User: The target is the CEP104 N-terminal domain-containing protein from Pristionchus, possibly just one domain of it.

Target sequence: MESASERRRPYRIAFASSDEGGLDSSAALQQRDADTGWMSAGKAEQSELILDLGQIINITRISIRAHPICAAKKIQVFGSKSKNHKESRYTYLGELHFQLDLYGDLKLLFLDTRQRYVMLILSKPIDDHQNPNGHVALEFVEICGRPRGDMEDTRSGSSQGDIAPNIPPSPVPQAPSAHSSRSTASATRVGSATTNFCGLCGRRANSGDAFCRGCGECL

Starting minibinder, 93 residues: MFLEMIFKVNGRKFSVIVPMDEEIDLGGYEDLDEEEQRKLRKELQKIAKKYKENMSEEKLEKMKEAVREQAEEEGELKDVEVELVEEPSIPLQ

Co-folded model of the target and the binder:
């Protein structure tokens, strides 16, 4: 499977109706092992995310994992080829129905559609006593696809990039972006002995944390 | 219309949603009485089962591979087995 035309595609959040997920929800949503990538304000009737792929991509799959507690009951998925996400004619791509799940309910929507923007419309959360503020949250959203310009890969046409990667072996699997000082905000202190999730923001708490990594609330 | 297939890996369920070529007008579903709704649901189940039976092995393997990759990465597992466990369905709202 190495021609690998079908890959994860980076995106940025172009619009969010609210965002209480932390400093960089775009990056967090694109990491499968992140605890919480994006979170709405509480008690919203509806929430909206618009994701910008930066170019038209032939999308083959969208994978969405809901937060284990703050899961929207339903997410409608739309796409647009427009250059401006505010003037869009959005095409309906699918509708996903979630259930509460200890690991976060995961839906894999298979597609074959050319889009630049992906809009997610999230309903109210599923009722749960551990989500009293009524947030909806996503742990990740992955978009896989091929760039628009890979039309007929005739063997000769695209082999110009035969220099695949002058990838200098970067010497460093350094912690990315680690130089922000946010790492000192979370002192290890136990606020509630058995709580696995922050009662204020809904993020999953590590055992032994004294403060929520997302909002700083005492645990 | 969309087909939903449920796969299981080590007790966890993964939902895969796939568009279908068939077009059935589901408008007015809520206007049907309960008997008519049950009949439509039964018909949709038959259509879903037939669509899955006609699905190519290559397409099914792509779905399993996507589920396997996700499960292994999230759970730090190896050699997971991916199993299609429920009758396919066509979701209605």
């Amino acid at each position: 499977m190495e021609s690998a035309s079908e890959r994860r595609r980076p995106y940025r959040i172009a619009f969010a109706s609210s965002d209480e997920g932390g400093l960089d929800s775009s990056a967090a949503l694109q990491q499968r092992d992140a605890d919480t990538g994006w979170m709405s304000a509480g008690k919203a009737e509806q929430s909206e995310l618009i994701l910008d792929l930066g170019q038209i991509i032939n999308i083959t799959r969208i994978s969405i994992r809901a937060h284990p507690i703050c899961a929207a009951k339903k997410i409608q998925v739309f796409g647009s080829k427009s250059k401006n996400h505010k003037e869009s004619r959005y095409t309906y791509l699918g509708e996903l129905h979630f259930q509460l799940d200890l690991y976060g309910d995961l839906k894999l929507l298979f597609l074959d559609t050319r889009q630049r923007y992906v809009m997610l419309i999230l309903s109210k959360p599923i009722d749960d006593h551990q989500n009293p503020n009524g947030h909806v949250a996503l742990e990740f959203v992955e978009i896989c696809g091929r760039p628009r310009g890979d039309m007929e890969d005739t063997r000769s046409g695209s082999s110009q990039g035969d220099i695949a990667p002058n990838i200098p072996p970067s010497p460093v699997p350094q912690a990315p972006s680690a130089h922000s000082s946010r790492s000192t905000a979370s002192a290890t202190r136990v606020g509630s002995a058995t709580t696995n999730f922050c009662g204020l923001c809904g993020r999953r708490a590590n055992s032994g944390d004294a403060f929520c990594r997302g909002c700083g609330e005492c645990l | 219309m969309f087909l939903e297939m449920i796969f299981k890996v080590n007790g966890r369920k993964f939902s895969v949603i796939v568009p279908m070529d068939e077009e059935i007008d589901l408008g007015g579903y809520e206007d049907l009485d309960e008997e008519e709704q049950r009949k439509l649901r039964k018909e949709l189940q038959k259509i879903a089962k037939k669509y899955k039976e006609n699905m190519s092995e290559e397409k099914l393997e792509k779905m399993k591979e996507a589920v396997r990759e996700q499960a292994e990465e999230e759970g730090e597992l190896k050699d997971v087995e991916v199993e299609l466990v429920e009758e396919p369905s066509i979701p209605l709202q």

What is the site like?

Advisor: It lies mostly on strands. The binder's second strand pairs with the backbone of target L106, L108 and F110, while its second helix meets target R32, R61 and R65. All structures and binding outcomes here come from computation, not experiment.

User: Each step modifies the best design so far, the reference. First, binder F14, in the second strand, rests on target L106, and loop residue Q93 on target H97. Are F14Y and Q93N tolerated without loss of affinity?

Advisor: Yes, and predicted affinity even improves, so this becomes the reference. Y14 keeps the ring against L106, and the shorter amide of N93 hydrogen-bonds to H97. That bond may help, though either substitution could be responsible.

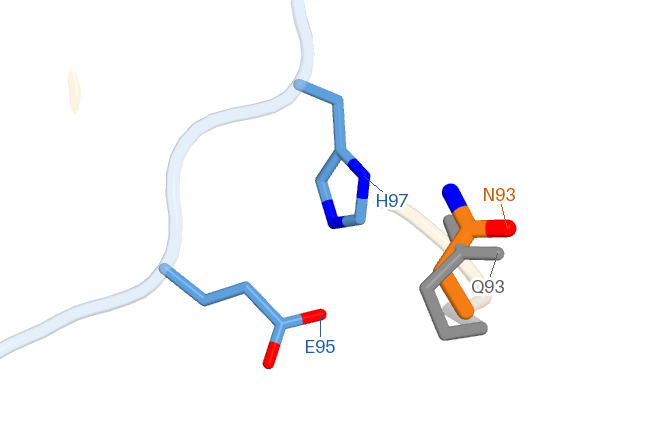
Q93N near target E95 and H97, with the old side chain gray, the new one orange and target residues blue. Only one of the repeated predictions is pictured each time, with dashes for its possible hydrogen bonds; a bond that most other predictions lack is treated as absent in the text.

User: Binder I17 touches target L96 and L109 from the pairing strand, and helix residue E73 forms a salt bridge with target R32. Do I17V and E73A improve complementarity?

Advisor: No, predicted binding is about the same, and the reference stays. V17 keeps both leucine contacts and the backbone bonds. A73 loses the bridge but also removes a charge near target E142, which may compensate.

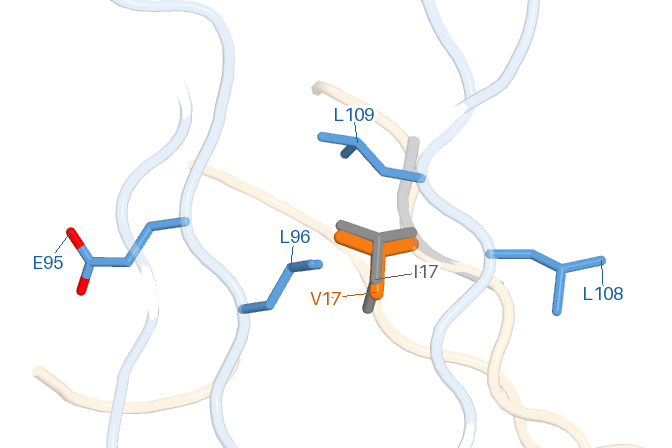
I17V with target E95, L96, L108 and L109.

User: Binder M63, on the helix, lies against target F110. Tighter or looser after M63A with E73Q, which again alters the R32 bridge?

Advisor: Neither, really, in the model, so neither is kept. A63 only grazes F110, while Q73 hydrogen-bonds to R32. The methionine's packing and the glutamate's charge both seem dispensable.

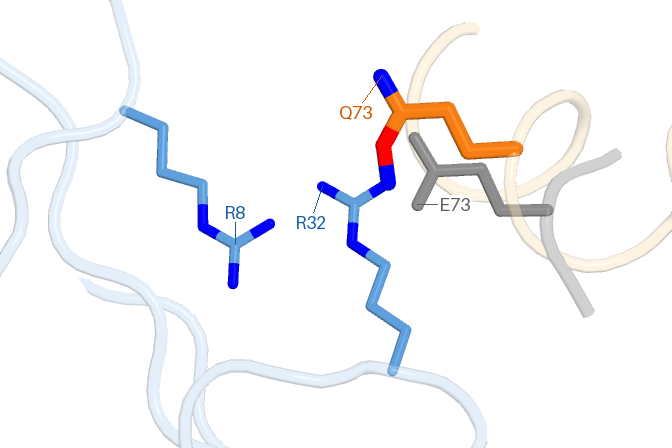
E73Q with target R8 and R32.

User: Binder F2, in the first strand, covers target Y92, L93 and G94. Is F2I tolerated alongside I17V, at the L96 and L109 contact?

Advisor: Yes, predicted affinity rises, and both carry forward. I2 sits on target G94 and E95, V17 keeps its contacts, and binder P19 now reaches target L111. Smaller branched side chains may let the strands settle better, though neither substitution is tested alone.

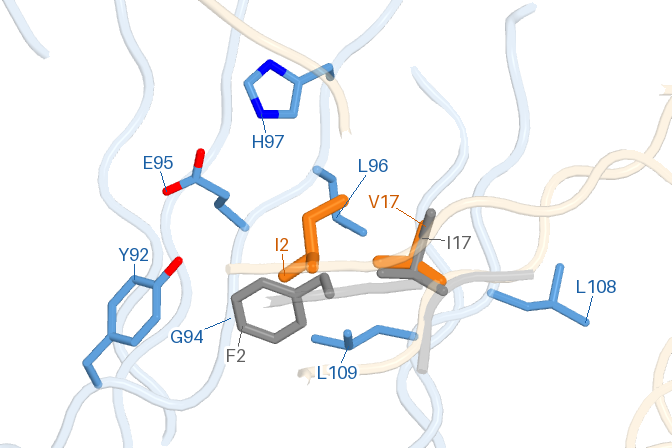
F2I and I17V with target Y92, G94, E95, L96 and L109.

User: On the helix, Q70 hydrogen-bonds to target R32 and touches target L106, while E74 currently bridges to R32. Do Q70H and E74D improve complementarity?

Advisor: Yes, modelled binding improves, giving a new reference. H70 hydrogen-bonds to target R32 and S63 and packs against L106 and L108, while D74 pairs with target R65. A ring with polar nitrogens plausibly suits this boundary between polar and greasy surface, although the aspartate may contribute too.

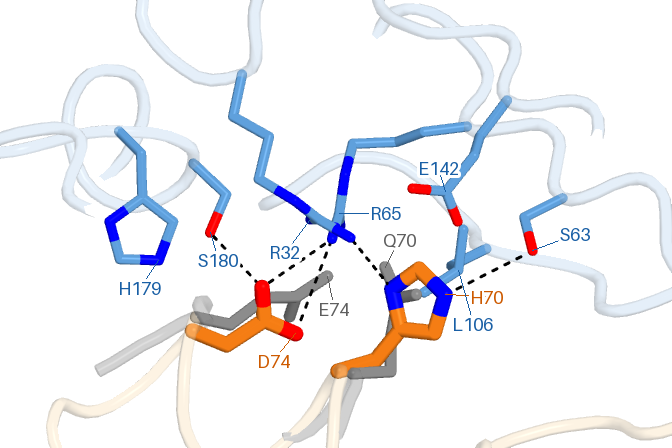
Q70H and E74D with target R32, S63, R65 and L106, the old binder overlaid on the new pose.

User: Helix residue E69 now bridges to target R61, and loop residue P91 leans on target H97. Tighter or looser after E69P and P91L?

Advisor: Looser, by prediction, so both are dropped. L91 still touches H97, but the bridge is gone, the binder shifts, and its H70 loses both hydrogen bonds. Proline lacks the charge and may also distort the helix.

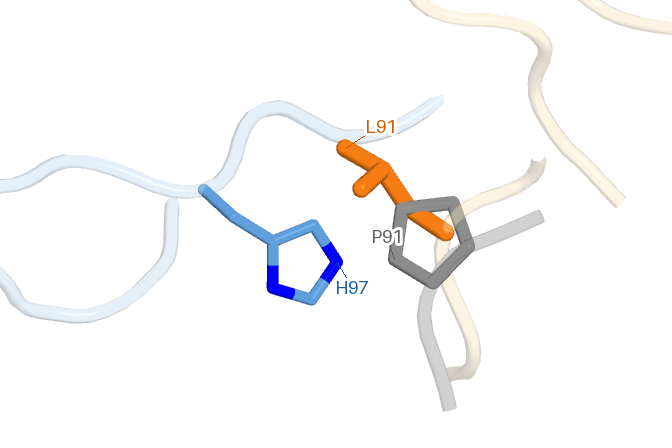
P91L with target H97.

User: In the binder's strands, E4 pairs with target K107 and V16 contacts target F110. Are E4F and V16A tolerated?

Advisor: No, much predicted affinity is lost, and the reference stands. F4 finds no lasting partner, A16 still meets F110, and the pose moves. The lost charge pair or the reduced nonpolar bulk could be to blame.

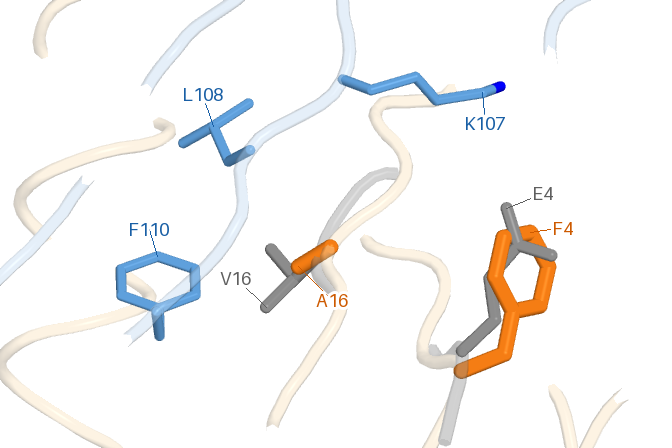
E4F and V16A with target K107, L108 and F110.

User: Binder S15 lies against target K107 and bonds to the target L108 backbone, while D74 bridges to target R65. Do S15L and D74N improve complementarity?

Advisor: No, computed binding worsens sharply, and both are discarded. L15 keeps the strand pairing, but neutral N74 has no stable contact, and binder E4 loses its bridge to K107. Leucine may crowd that lysine, and the missing charge at 74 may add to the damage.

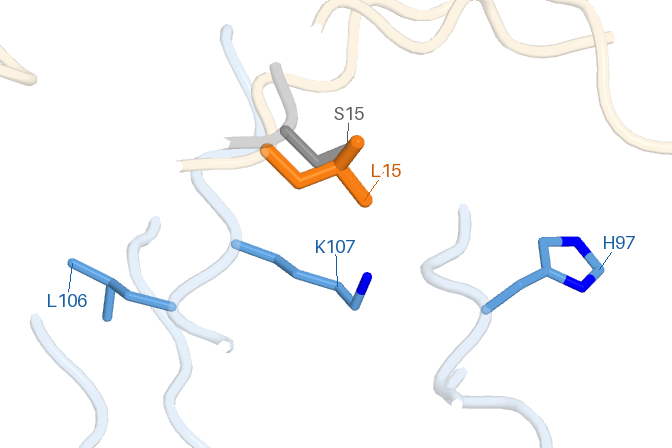
S15L with target H97, L106 and K107.

User: Binder K62, on the helix, only brushes target E6 and F110. Tighter or looser after K62R with E4F, again replacing the partner of target K107?

Advisor: Much looser in the prediction, so the reference holds. R62 bridges to E6 and packs against F110, though near the positive target R146. F4 hardly reaches K107. Two large losses now share E4F, which suggests that its salt bridge matters.

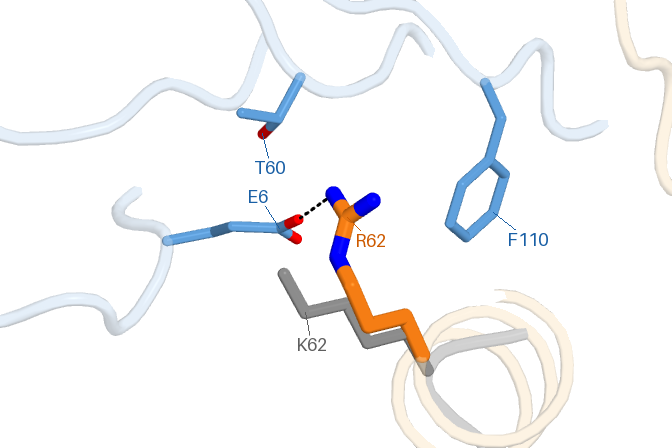
K62R with target E6, T60 and F110.

User: At two of those positions, S15 by target K107 and K62 by target E6, are S15A and K62E tolerated?

Advisor: Yes, with predicted affinity essentially unchanged, so the reference stays. A15 preserves the backbone pairing, and E62 touches target F110 despite a like charge at E6. Position 15 seems to need smallness more than a hydroxyl.

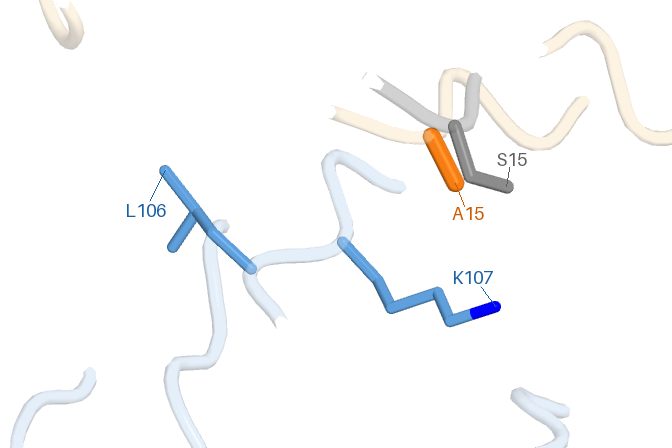
S15A with target L106 and K107.

User: Helix residue A66 sits against target R61 and F110, and E69 bridges to R61. Do A66L and E69R improve complementarity?

Advisor: No, predicted binding is far worse, and neither is kept. L66 retains only F110, and R69 makes no consistent contact. Arginine is probably unwelcome beside R61, and leucine may be too bulky. Both replacements of E69 accompany losses, though never alone.

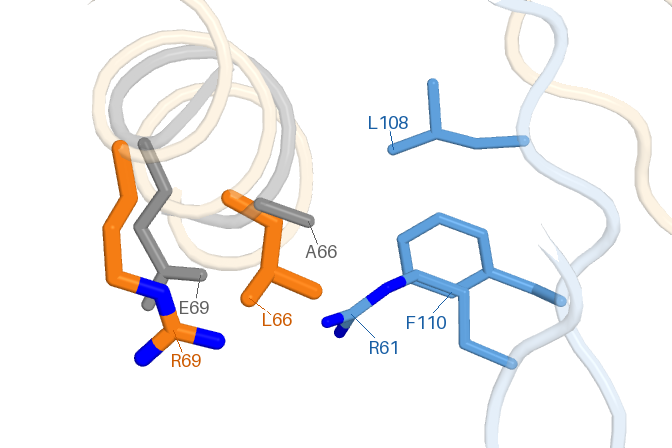
A66L and E69R with target R61, L108 and F110.

User: Strand residue V18 scarcely contacts target F110, and N93 hydrogen-bonds to target H97. Tighter or looser after V18R and N93S?

Advisor: The model says looser, leaving the reference in place. R18 gains nothing, S93 loses the hydrogen bond, and the binder shifts. Serine may be too short to reach H97, though the arginine could also unsettle the pose.

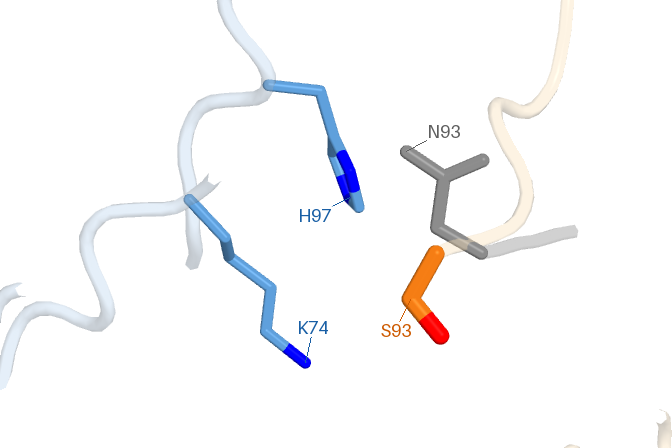
N93S with target K74 and H97.

User: Strand residue M20 has no regular target contact, and M63 rests on target F110. Are M20I and M63F tolerated?

Advisor: Yes, and expected affinity improves, making this the reference. I20 stays off the target, F63 packs against F110, and binder H70 gains a hydrogen bond to target E142. Aromatic packing may add something that methionine and alanine do not, but I20 could also act through the fold.

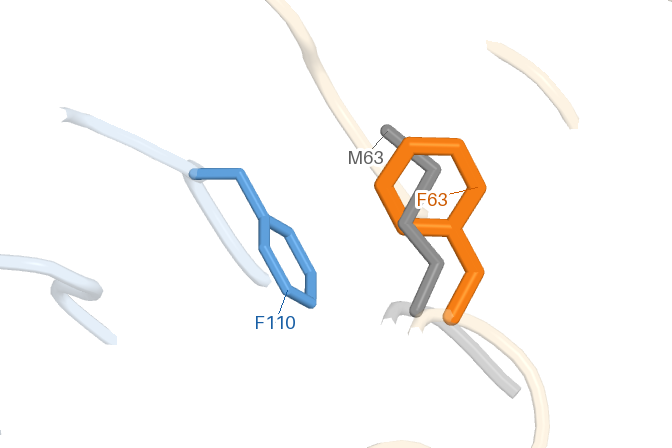
M63F with target F110.

User: Loop residue L32 of the binder makes no steady target contact, while E73 now bridges to target R8 and R32. Do L32M and E73A improve complementarity?

Advisor: No, modelled binding barely changes, and the reference stays. Binder M32 remains off the target, and A73 still touches R32 without either bridge. Again, relieving repulsion from target E142 may offset the loss.

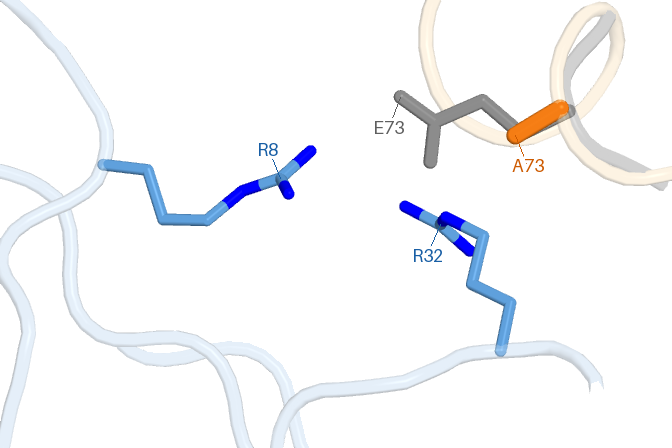
E73A with target R8 and R32.

User: Back to E4, paired with target K107, and V16, against target F110. Tighter or looser after E4Q and V16D?

Advisor: Far looser by prediction, and both are rejected. The model cannot place the binder reliably, so there are no contacts to interpret. Removing the charge that faces K107 and putting one against an aromatic ring are both plausible causes.

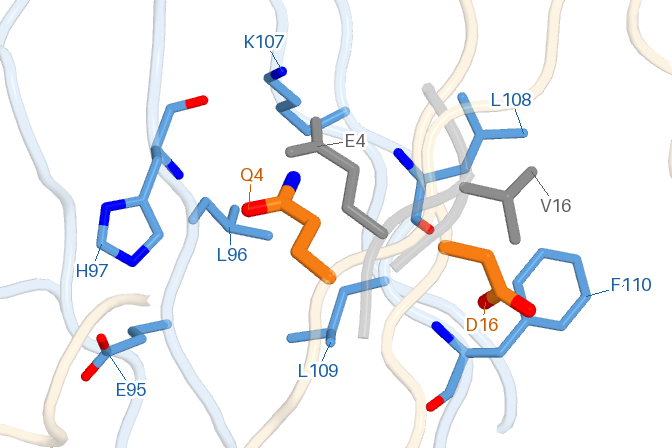
E4Q and V16D with target K107, L108 and F110, the variant overlaid on the reference pose.

User: Which design is best overall, and what does this target want?

Advisor: The best carries F2I, F14Y, I17V, M20I, M63F, Q70H, E74D and Q93N. It is predicted to bind far better than the start, with a confidently modelled interface.

Final sequence: MILEMIFKVNGRKYSVVVPIDEEIDLGGYEDLDEEEQRKLRKELQKIAKKYKENMSEEKLEKFKEAVREHAEEDGELKDVEVELVEEPSIPLN

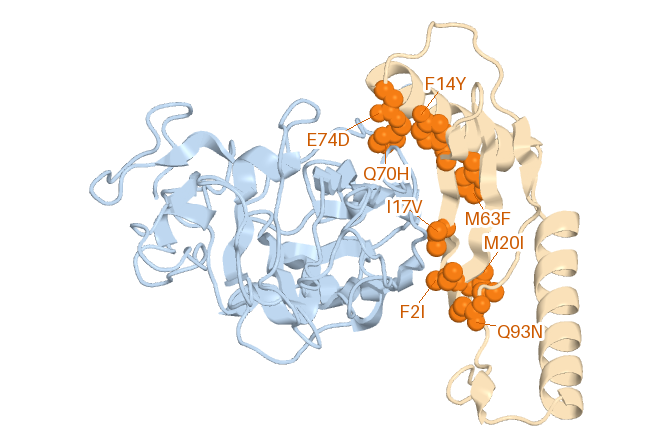
The final complex, with the target pale blue, the binder pale orange and side chains that differ from the start as orange spheres.

Advisor: With the caution that substitutions come in pairs, the predictions favor a binder strand paired along target L106 to F110, with a small residue at 15 and nonpolar ones at 16 and 17. They favor acids at binder 4, 69 and 74, facing target K107, R61 and R65. The best design also has isoleucine at 2, alanine at 66, phenylalanine at 63 against target F110, histidine at 70 between polar and nonpolar patches, and asparagine at 93 near target H97. Position 73 is forgiving. The predictions argue against removing those three acids, adding bulk at 15 or 66, placing charge at 16 or 18, and putting proline in the contacting helix.